# Side-chain replacements in a nanobody designed against a bacterial mRNA interferase

The starting design is a 116-residue nanobody (VHH) that meets its target, a bacterial mRNA interferase, mainly through CDR3. All structures and effects on binding described here are computed predictions, not measurements.

Target sequence: MKSKTGIVTPLLRGDVYLVNLDPIVGKEIGKARPAVIIQNDIGNKFSPVTIIAPISSIKEITKPLPIMIHLQKGEGGLKEESFVDCGQIRTIDKEQRLITKFGSLDREKMFDVDKAIKISLALR

Starting nanobody: EVQLVESGGGLVQPGRSLTLSCAASGFTISNYFMGWYRQAPGKQRELVAAIIIDKITYADSVKGRFTISRDNAKNSIYLQMNSLRPEDTALYYCAARDVPRFESYWGQGTQVTVSS

Here is the predicted structure of the unmutated complex.
């Protein structure tokens, strides 16, 4: 399989990556966290940037919002329950900030994410 | 049980060097985010250096002076600190993250004091 040297594994919508989100000041260990790719695949292939929604542990969420999509253990290659936070959408540099792929969300889960994005951005 | 134990701190004069060590037990370090943080009195804890899978990152304030390394056989990471300055004075913590499990682990810290 190809290495992180910038060769070959296509970046696809629905992929879950470890992403470096510096600069963040605070108590978190590391500035890296999981995120799902939400940019279309033409952009993912040809743009120097992509668009992500970060994923937070269920332990960090006190009141889940309709724009937060629940992930069960195992989804996206993650080992514990979590939420995709479609209220924290961010554009990031692919080369500087994408670190490694954990897995991908399936089509049904991405349908839920799409609905949350529409709510978050007031789209019909 | 996951444990991280730091050692190697102390009082040193400016311009001198120290090597910090962090021994891990209860997990294999090569599968995790591993790093060094520091906290000076009255300041927030900040990242100093990290190994994330196979990528190394340094805070700008330490680039060229500090080097993080990993010894998988000893399940340990190290921080070589050269050309120490008084502003490097802080409690230094070893840290690990299991990102797929959303788990974070901290050591107890080792004090580094850089003073004349």
């Amino acid at each position: 399989m190809k290495s992180k040297t910038g060769i070959v594994t296509p970046l696809l919508r629905g992929d879950v990556y470890l992403v470096n989100l510096d600069p963040i000041v605070g108590k978190e260990i590391g500035k890296a966290r999981p995120a799902v790719i939400i940019q279309n695949d033409i952009g993912n292939k040809f743009s120097p940037v992509t668009i992500i929604a970060p994923i937070s542990s269920i332990k960090e969420i006190t009141k889940p919002l309709p724009i937060m999509i629940h992930l069960q253990k195992g989804e996206g290659g993650l080992k514990e329950e979590s939420f995709v936070d479609c209220g924290q959408i961010r554009t990031i540099d692919k080369e500087q900030r994408l670190i490694t792929k954990f897995g991908s969300l399936d089509r049904e889960k991405m349908f839920d994410v799409d609905k949350a994005i529409k709510i978050s951005l007031a789209l019909r | 049980e996951v444990q991280l134990v730091e050692s190697g701190g102390g009082l040193v004069q400016p311009g001198r060097s120290l090597t910090l060590s962090c021994a891990a037990s209860g997990f294999t370090i090569s599968n995790y985010f591993m790093g060094w943080y520091r906290q000076a009195p009255g300041k927030q804890r900040e990242l100093v250096a990290a190994i994330i899978i196979d990528k190394i990152t340094y805070a700008d304030s330490v680039k060229g002076r500090f080097t993080i390394s990993r010894d998988n056989a000893k399940n340990s990471i190290y921080l070589q600190m050269n050309s120490l300055r008084p502003e490097d004075t802080a409690l230094y913590y070893c840290a690990a993250r299991d990102v797929p499990r959303f788990e974070s682990y901290w050591g107890q810290g080792t004090q580094v004091t850089v003073s004349s």

Numbering is sequential along each chain and follows no antibody scheme. In CDR3, V99 lies against target L18, P34 and F102, while P100 hydrogen-bonds through its backbone to target K79 and E80. The binder's own F102 rests on a patch around target P34 and I55, and E103 forms a salt bridge with target K59. CDR2 reaches target K4, Q96, I99 and T100, and several binder residues, including F33, Y37 and R97, gather around target I29. This design is the first baseline.

## 1. F33V+V99L

Binder F33 touches target I29 and G30, and V99 touches target L18, P34 and F102. The variant comes out behind in the prediction and is set aside. It cannot be placed reliably on the target, so contacts do not reveal which replacement is responsible.

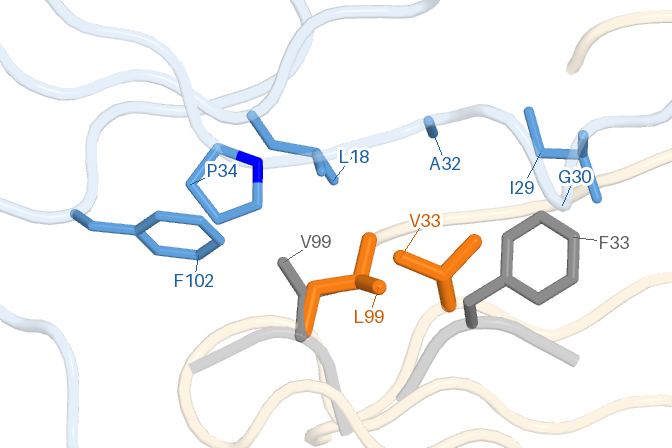
F33V and V99L near target L18, I29 and F102, with old side chains gray, new ones orange and target residues blue. These views use one predicted model apiece and draw its polar contacts as dashes; the description keeps to bonds found in a majority of the models.

## 2. N31D+P100R

Binder N31 has no persistent contact, whereas P100 lies against target L78, K79 and F102 and pairs with the backbone of K79 and E80. The combination is predicted to strengthen binding and becomes the baseline.

R100 keeps its contacts with target K79 and F102, gives up those with L78 and E80, and hydrogen-bonds to the backbone of G77. Binder F33, I52 and R101 gain contacts with target L18, I29 and E80, respectively, although the E103 salt bridge is lost. Arginine can donate hydrogen bonds that proline cannot, which plausibly suits this target loop, but N31D may also contribute.

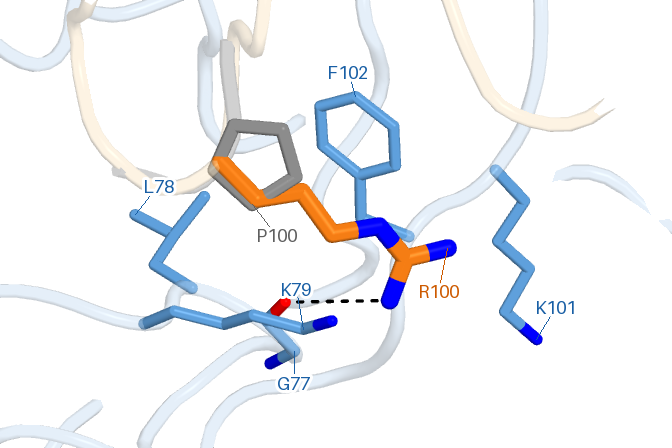
P100R beside target G77, L78, K79 and F102.

## 3. F33N+I53E+F102Q

Three hydrophobic binder residues become polar or charged: F33, on target L18 and I29; I53, on target T100; and F102, on target P34, I55, S56, S57 and S82. The result is a far poorer predicted binder, with no dependable pose, and is dropped. Loss of nonpolar surface is a likely cause, though it cannot be traced to one site.

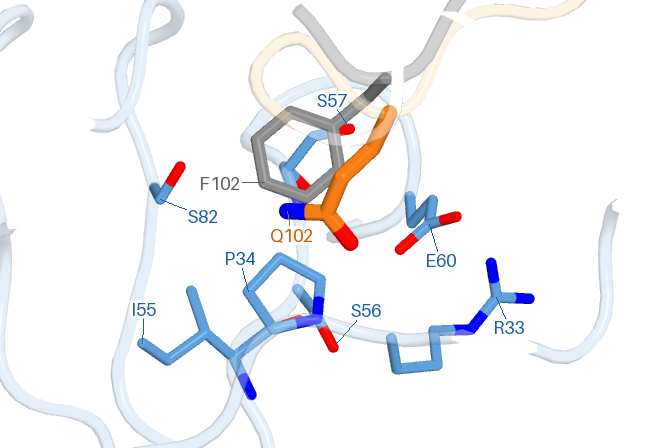
Binder F102Q among target P34, I55, S56, S57 and S82.

## 4. R101W

Binder R101 lies along target K79 and E80, close to the lysine's like charge. Tryptophan here is computed to be strongly unfavorable, and arginine stays. No clear binding mode emerges, perhaps because a rigid, bulky ring fits these charged residues less well than a flexible chain.

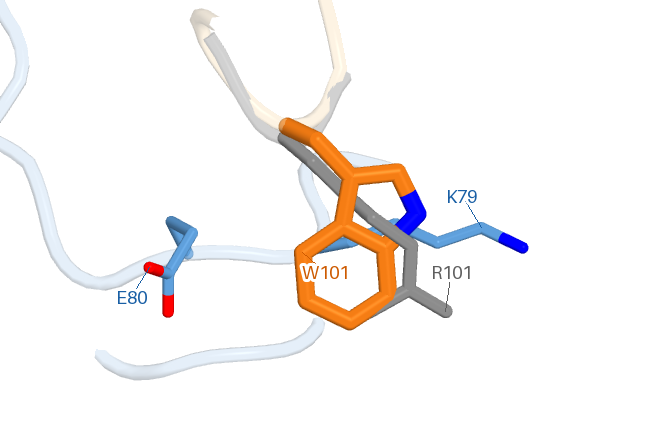
R101W next to target K79 and E80.

## 5. R97K+F102E

In the baseline, binder R97 hydrogen-bonds to the backbone of target I29, G30 and A32, and binder F102 covers the target's P34 patch. The variant comes out far behind in the prediction and is discarded. Its placement is uncertain. Lysine may fail to reproduce arginine's spread of hydrogen bonds, and glutamate may be costly to bury, but the effects are not separated.

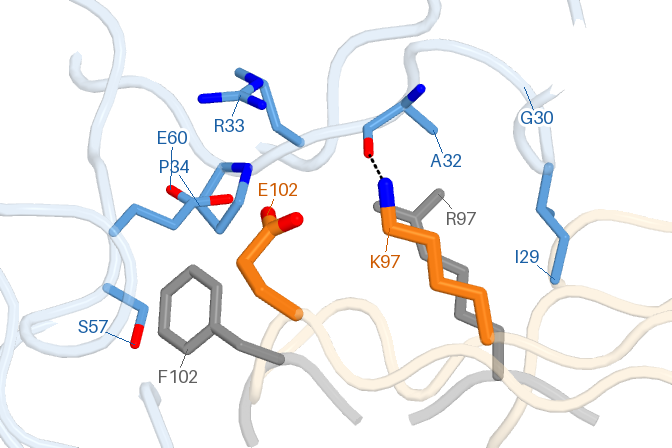
Binder R97K and F102E with target I29, G30, A32 and P34.

## 6. T57F+R97Y+F102M

Binder T57 has no stable partner, R97 bonds to the target backbone around G30, and F102 occupies the P34 patch. Together the replacements are predicted to be highly deleterious, and none is kept. Without a trustworthy pose, the loss of arginine's hydrogen bonds and of the phenyl ring's fit are only possible explanations.

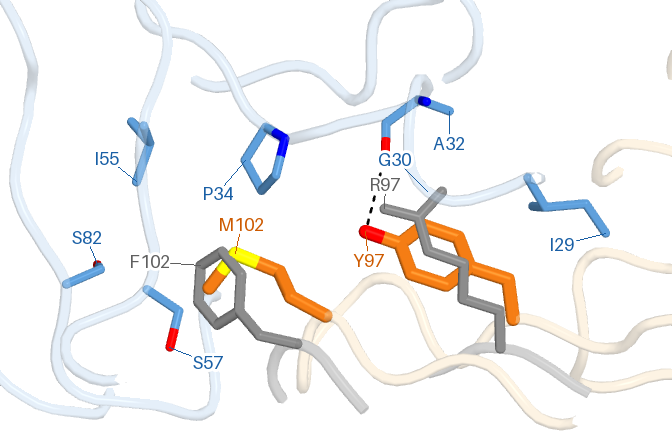
Binder R97Y and F102M with target I29, G30, P34 and I55.

## 7. F33L+I53F+F102H

These replacements alter binder F33, on target L18 and I29, I53, on target T100, and F102, on the P34 patch. They are predicted to weaken binding greatly, so the baseline stands. The complex is not modelled with confidence. Histidine is aromatic but may be too small and polar for the patch, although the other replacements could matter as much.

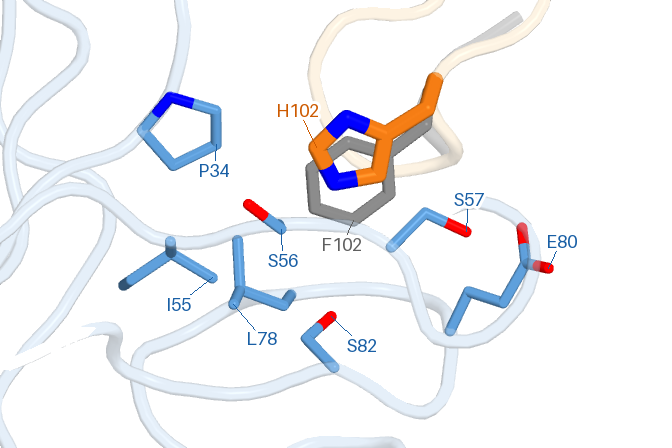
Binder F102H surrounded by target P34, I55, S56, S57 and S82.

## 8. R101E

This replacement reverses the charge of binder R101, which touches target K79 and E80. It is computed to be very unfavorable and is not adopted. No reliable pose is found. Glutamate might attract K79, but it could also repel E80, and the similar result with tryptophan suggests that arginine's charge, reach or both are useful here.

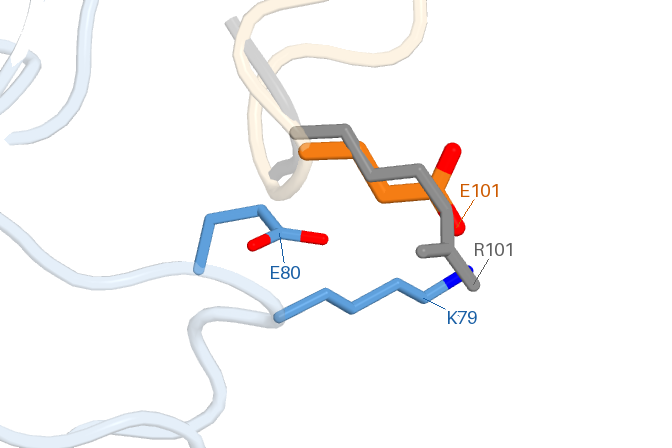
R101E alongside target K79 and E80.

## 9. F33Y+T57S+F102L

Binder F33 contacts target L18 and I29, T57 has no lasting contact, and F102 spans the P34 patch. The variant is a poorer predicted binder and is not carried forward.

The nanobody shifts, with Y33 now on target A32. L102 retains target P34, S56 and S57 but misses I55 and S82. Binder R97 loses its hydrogen bonds to target I29 and A32, while the E103 salt bridge returns. Leucine may fill the patch incompletely, though its effect is not isolated.

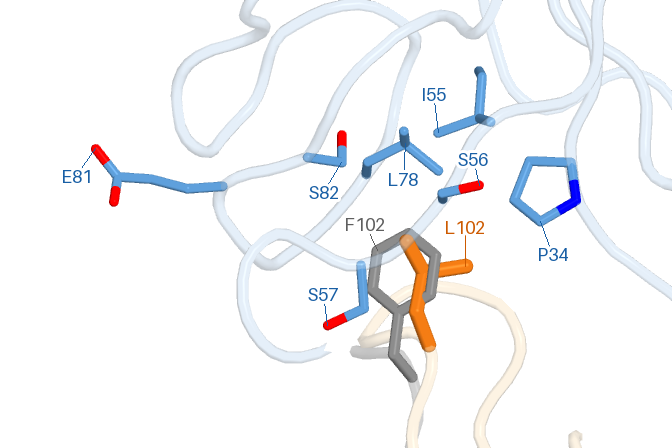
Binder F102L with target P34, I55, S56, S57 and S82.

## 10. I53Y+V99I+F102M

Binder I53 touches target T100, V99 touches target L18, P34 and F102, and binder F102 sits on the P34 patch. The prediction puts this variant behind the baseline, which is retained.

In an altered pose, Y53 adds target L18, but the new isoleucine loses target P34 and M102 misses target S82. Binder R97 again loses its bonds to target I29 and A32. The added packing apparently does not offset a less well seated CDR3.

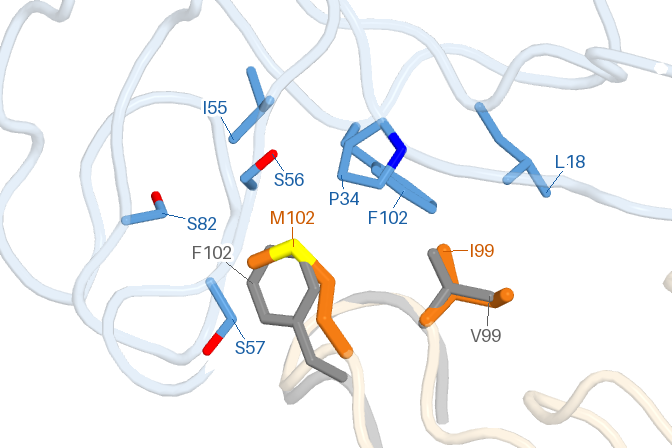
Binder V99I and F102M near target L18, P34, I55 and S82.

## 11. V99F

Binder V99, against target L18, P34 and F102, is enlarged to an aromatic residue. The replacement is predicted to be beneficial and joins N31D+P100R in the baseline.

F99 keeps target L18 and F102 and reaches A32 in place of P34. Binder F33 trades target I29 for T100, and R97 loses its bond to target A32. The gain belongs to this single replacement, probably because a broad ring covers the hydrophobic surface more fully than valine.

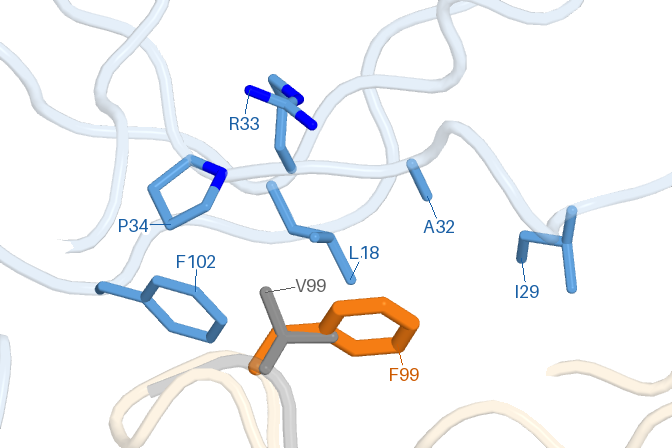
V99F facing target L18, A32, P34 and F102.

## 12. F99V+R100P+F102M

Two binder residues revert: F99, on target L18, A32 and F102, and R100, bonded to target G77 and K79. Methionine also replaces the phenylalanine on the P34 patch. The set is predicted to weaken binding sharply and is rejected. It has no well-defined pose, plausibly because several neighboring CDR3 supports are disturbed at once.

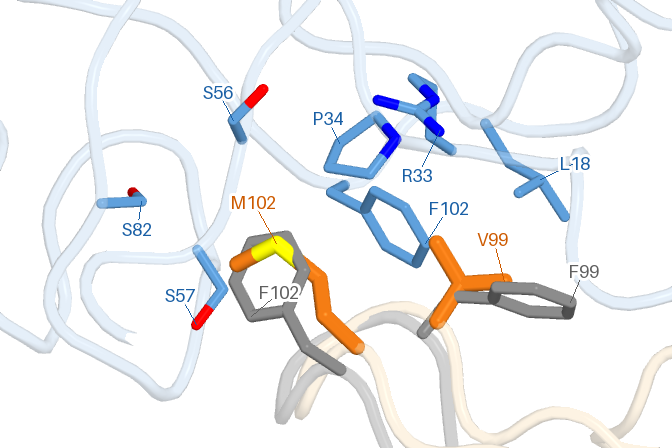
Binder F99V and F102M with target L18, P34, S82 and F102.

## 13. T57S

Binder T57, in CDR2, makes no consistent contact with the target. Serine is predicted to be about neutral, and threonine is kept. The serine hydrogen-bonds to the backbone of target K27, but such a bond may do little more than replace one with water.

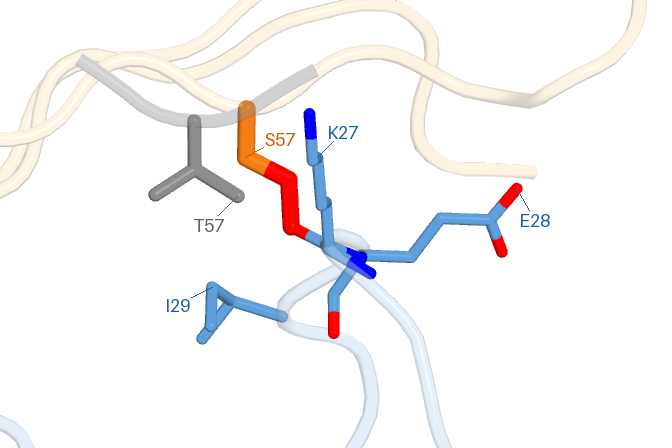
Binder T57S near target K27, E28 and I29.

## 14. F102M

Binder F102, touching target P34, I55, S56, S57 and S82, is now replaced alone. Methionine is computed to be unfavorable, so phenylalanine remains.

M102 loses target S82 and the nanobody moves. Binder F33 leaves target L18 and T100 for I29, and I53 also leaves T100, although the E103 salt bridge forms. A flat, rigid ring seems to seat the loop better than a flexible chain. The predicted penalty is milder than in variant 12, suggesting that the reversions there added to the loss.

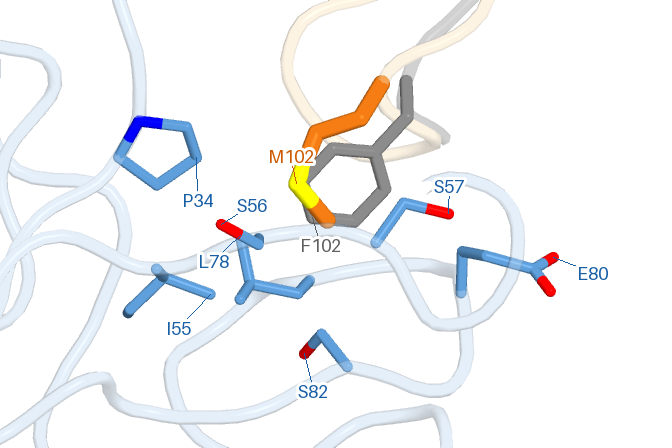
Binder F102M against target P34, I55, S56, S57 and S82.

## 15. F33R+I52L+S104D

Binder F33 rests on target L18, T100 and F102, I52 lies on target I29 and I99, and S104 has no regular partner. This variant comes out ahead in the prediction, and all three replacements enter the baseline.

R33 only grazes target A32, while L52 covers target L18 and I99, and D104 makes no stable contact. Binder R100 gains hydrogen bonds to the backbone of target E80 and F102, E103 regains target K59, and I53 loses target T100. Leucine may take over L18 from the departed ring while CDR3 settles more closely, but no single replacement can be credited.

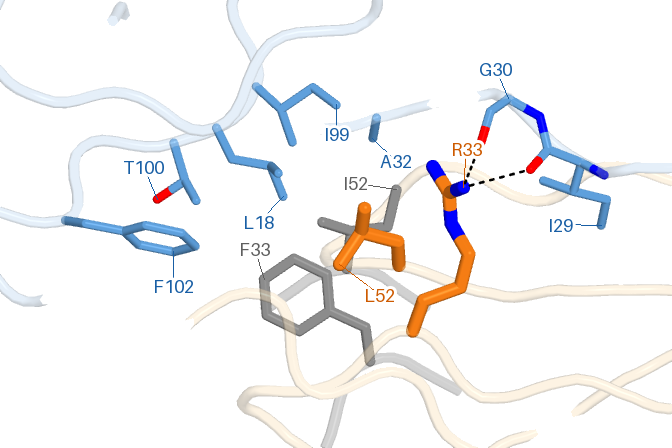
F33R and I52L with target L18, I29, A32 and I99.

## 16. L52W+R100E+R101W

Binder L52 touches target L18 and I99, R100 bonds to the backbone of target G77, K79, E80 and F102, and R101 lies along target K79 and E80. The variant is a much poorer predicted binder and is abandoned. Its pose is unresolved. R101W was already costly alone, and a glutamate side chain cannot donate arginine's hydrogen bonds, so both may contribute.

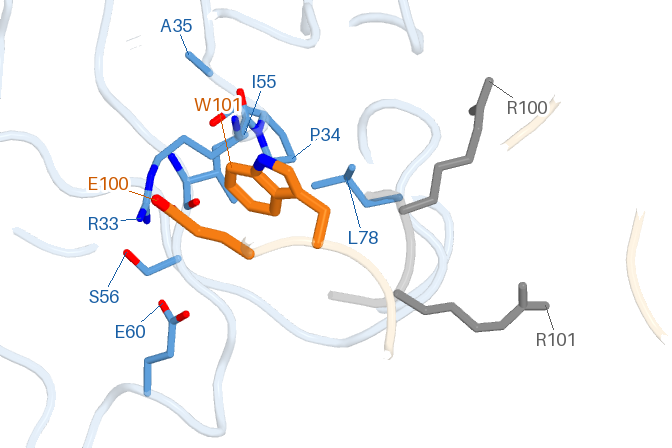
R100E and R101W, with the variant laid onto the baseline pose, near target R33, P34, I55 and L78.

## 17. T57S

Binder T57 still lacks a persistent contact in the updated baseline. With serine, predicted binding is essentially unchanged, and the replacement is not retained. The serine merely brushes target I29, consistent with a peripheral position.

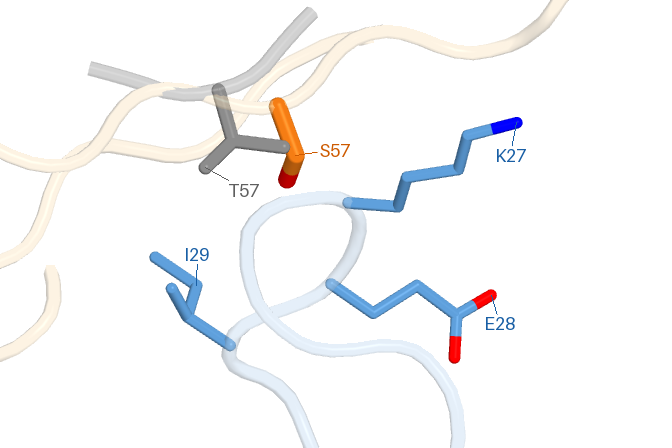
Binder T57S beside target K27, E28 and I29.

## 18. A50I+F99Q+R100L

Binder A50 has no settled contact, F99 covers target L18, A32 and F102, and R100 bonds to the target's G77–E80 loop and F102. These replacements are predicted to be severely deleterious, leaving the baseline in place. No convincing pose results. A reasonable inference is a double mismatch, with a polar amide on a hydrophobic surface and a nonpolar chain facing backbone carbonyls; A50I may add to it.

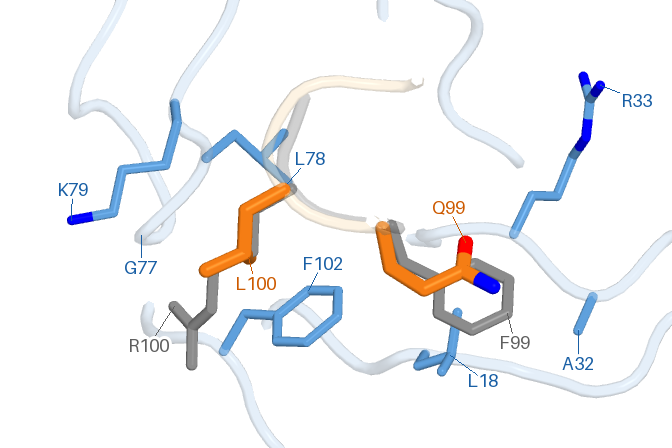
F99Q and R100L with target L18, A32, G77, K79 and F102.

## 19. S30I

Binder S30, in CDR1, does not steadily engage the target. The variant comes out roughly level in the prediction, so serine stays. Isoleucine likewise finds no partner, which probably explains the indifference, although binder I53 picks up target I99.

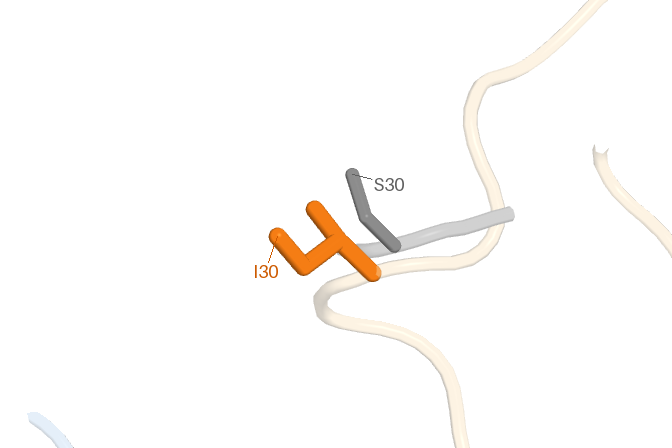
S30I, with no target residue close enough to be drawn.

## The final design and what the target favors

The best design overall is variant 15, which carries N31D+F33R+I52L+V99F+P100R+S104D. It is a far better predicted binder than the starting nanobody, and its interface is modelled with moderate confidence.

Final nanobody: EVQLVESGGGLVQPGRSLTLSCAASGFTISDYRMGWYRQAPGKQRELVAAILIDKITYADSVKGRFTISRDNAKNSIYLQMNSLRPEDTALYYCAARDFRRFEDYWGQGTQVTVSS

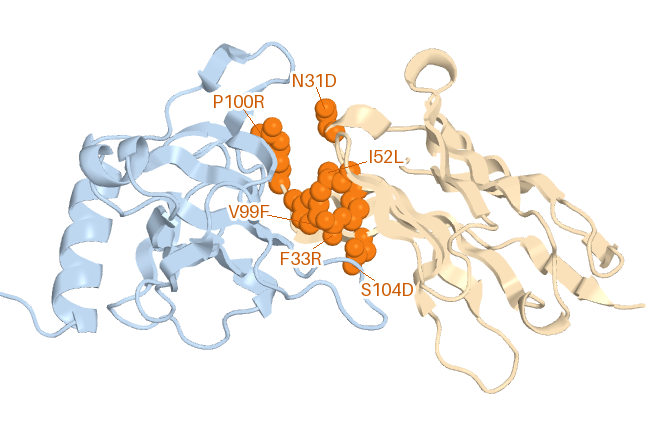
The final complex, with the target pale blue, the binder pale orange and side chains that differ from the start as orange spheres.

The predictions favor an interface carried by binder positions 99 to 103, with two phenylalanines flanking two arginines. Position 99 does best with an aromatic ring on target L18, A32 and F102, and position 102 with a phenyl ring on target P34, S56, S57 and S82. Position 101 prefers arginine to tryptophan or glutamate, despite the nearby target K79. Single replacements support all three preferences. Arginine at 100, which hydrogen-bonds to the target backbone, is supported only by combined replacements.

Around this core, the favored design places hydrophobic L52 on target L18 and I99 and pairs acidic D54 and E103 with target K4 and K59. The K59 salt bridge is not sufficient by itself, since it also appears in poorer predicted binders. Binder position 33 need not be aromatic, at least alongside I52L+S104D, and the lone replacements at 30 and 57 make little difference. The predictions argue against smaller, more flexible or polar side chains at binder position 102, against removing R101, and against combinations that make position 99 polar or strip position 100 of its hydrogen-bond donors.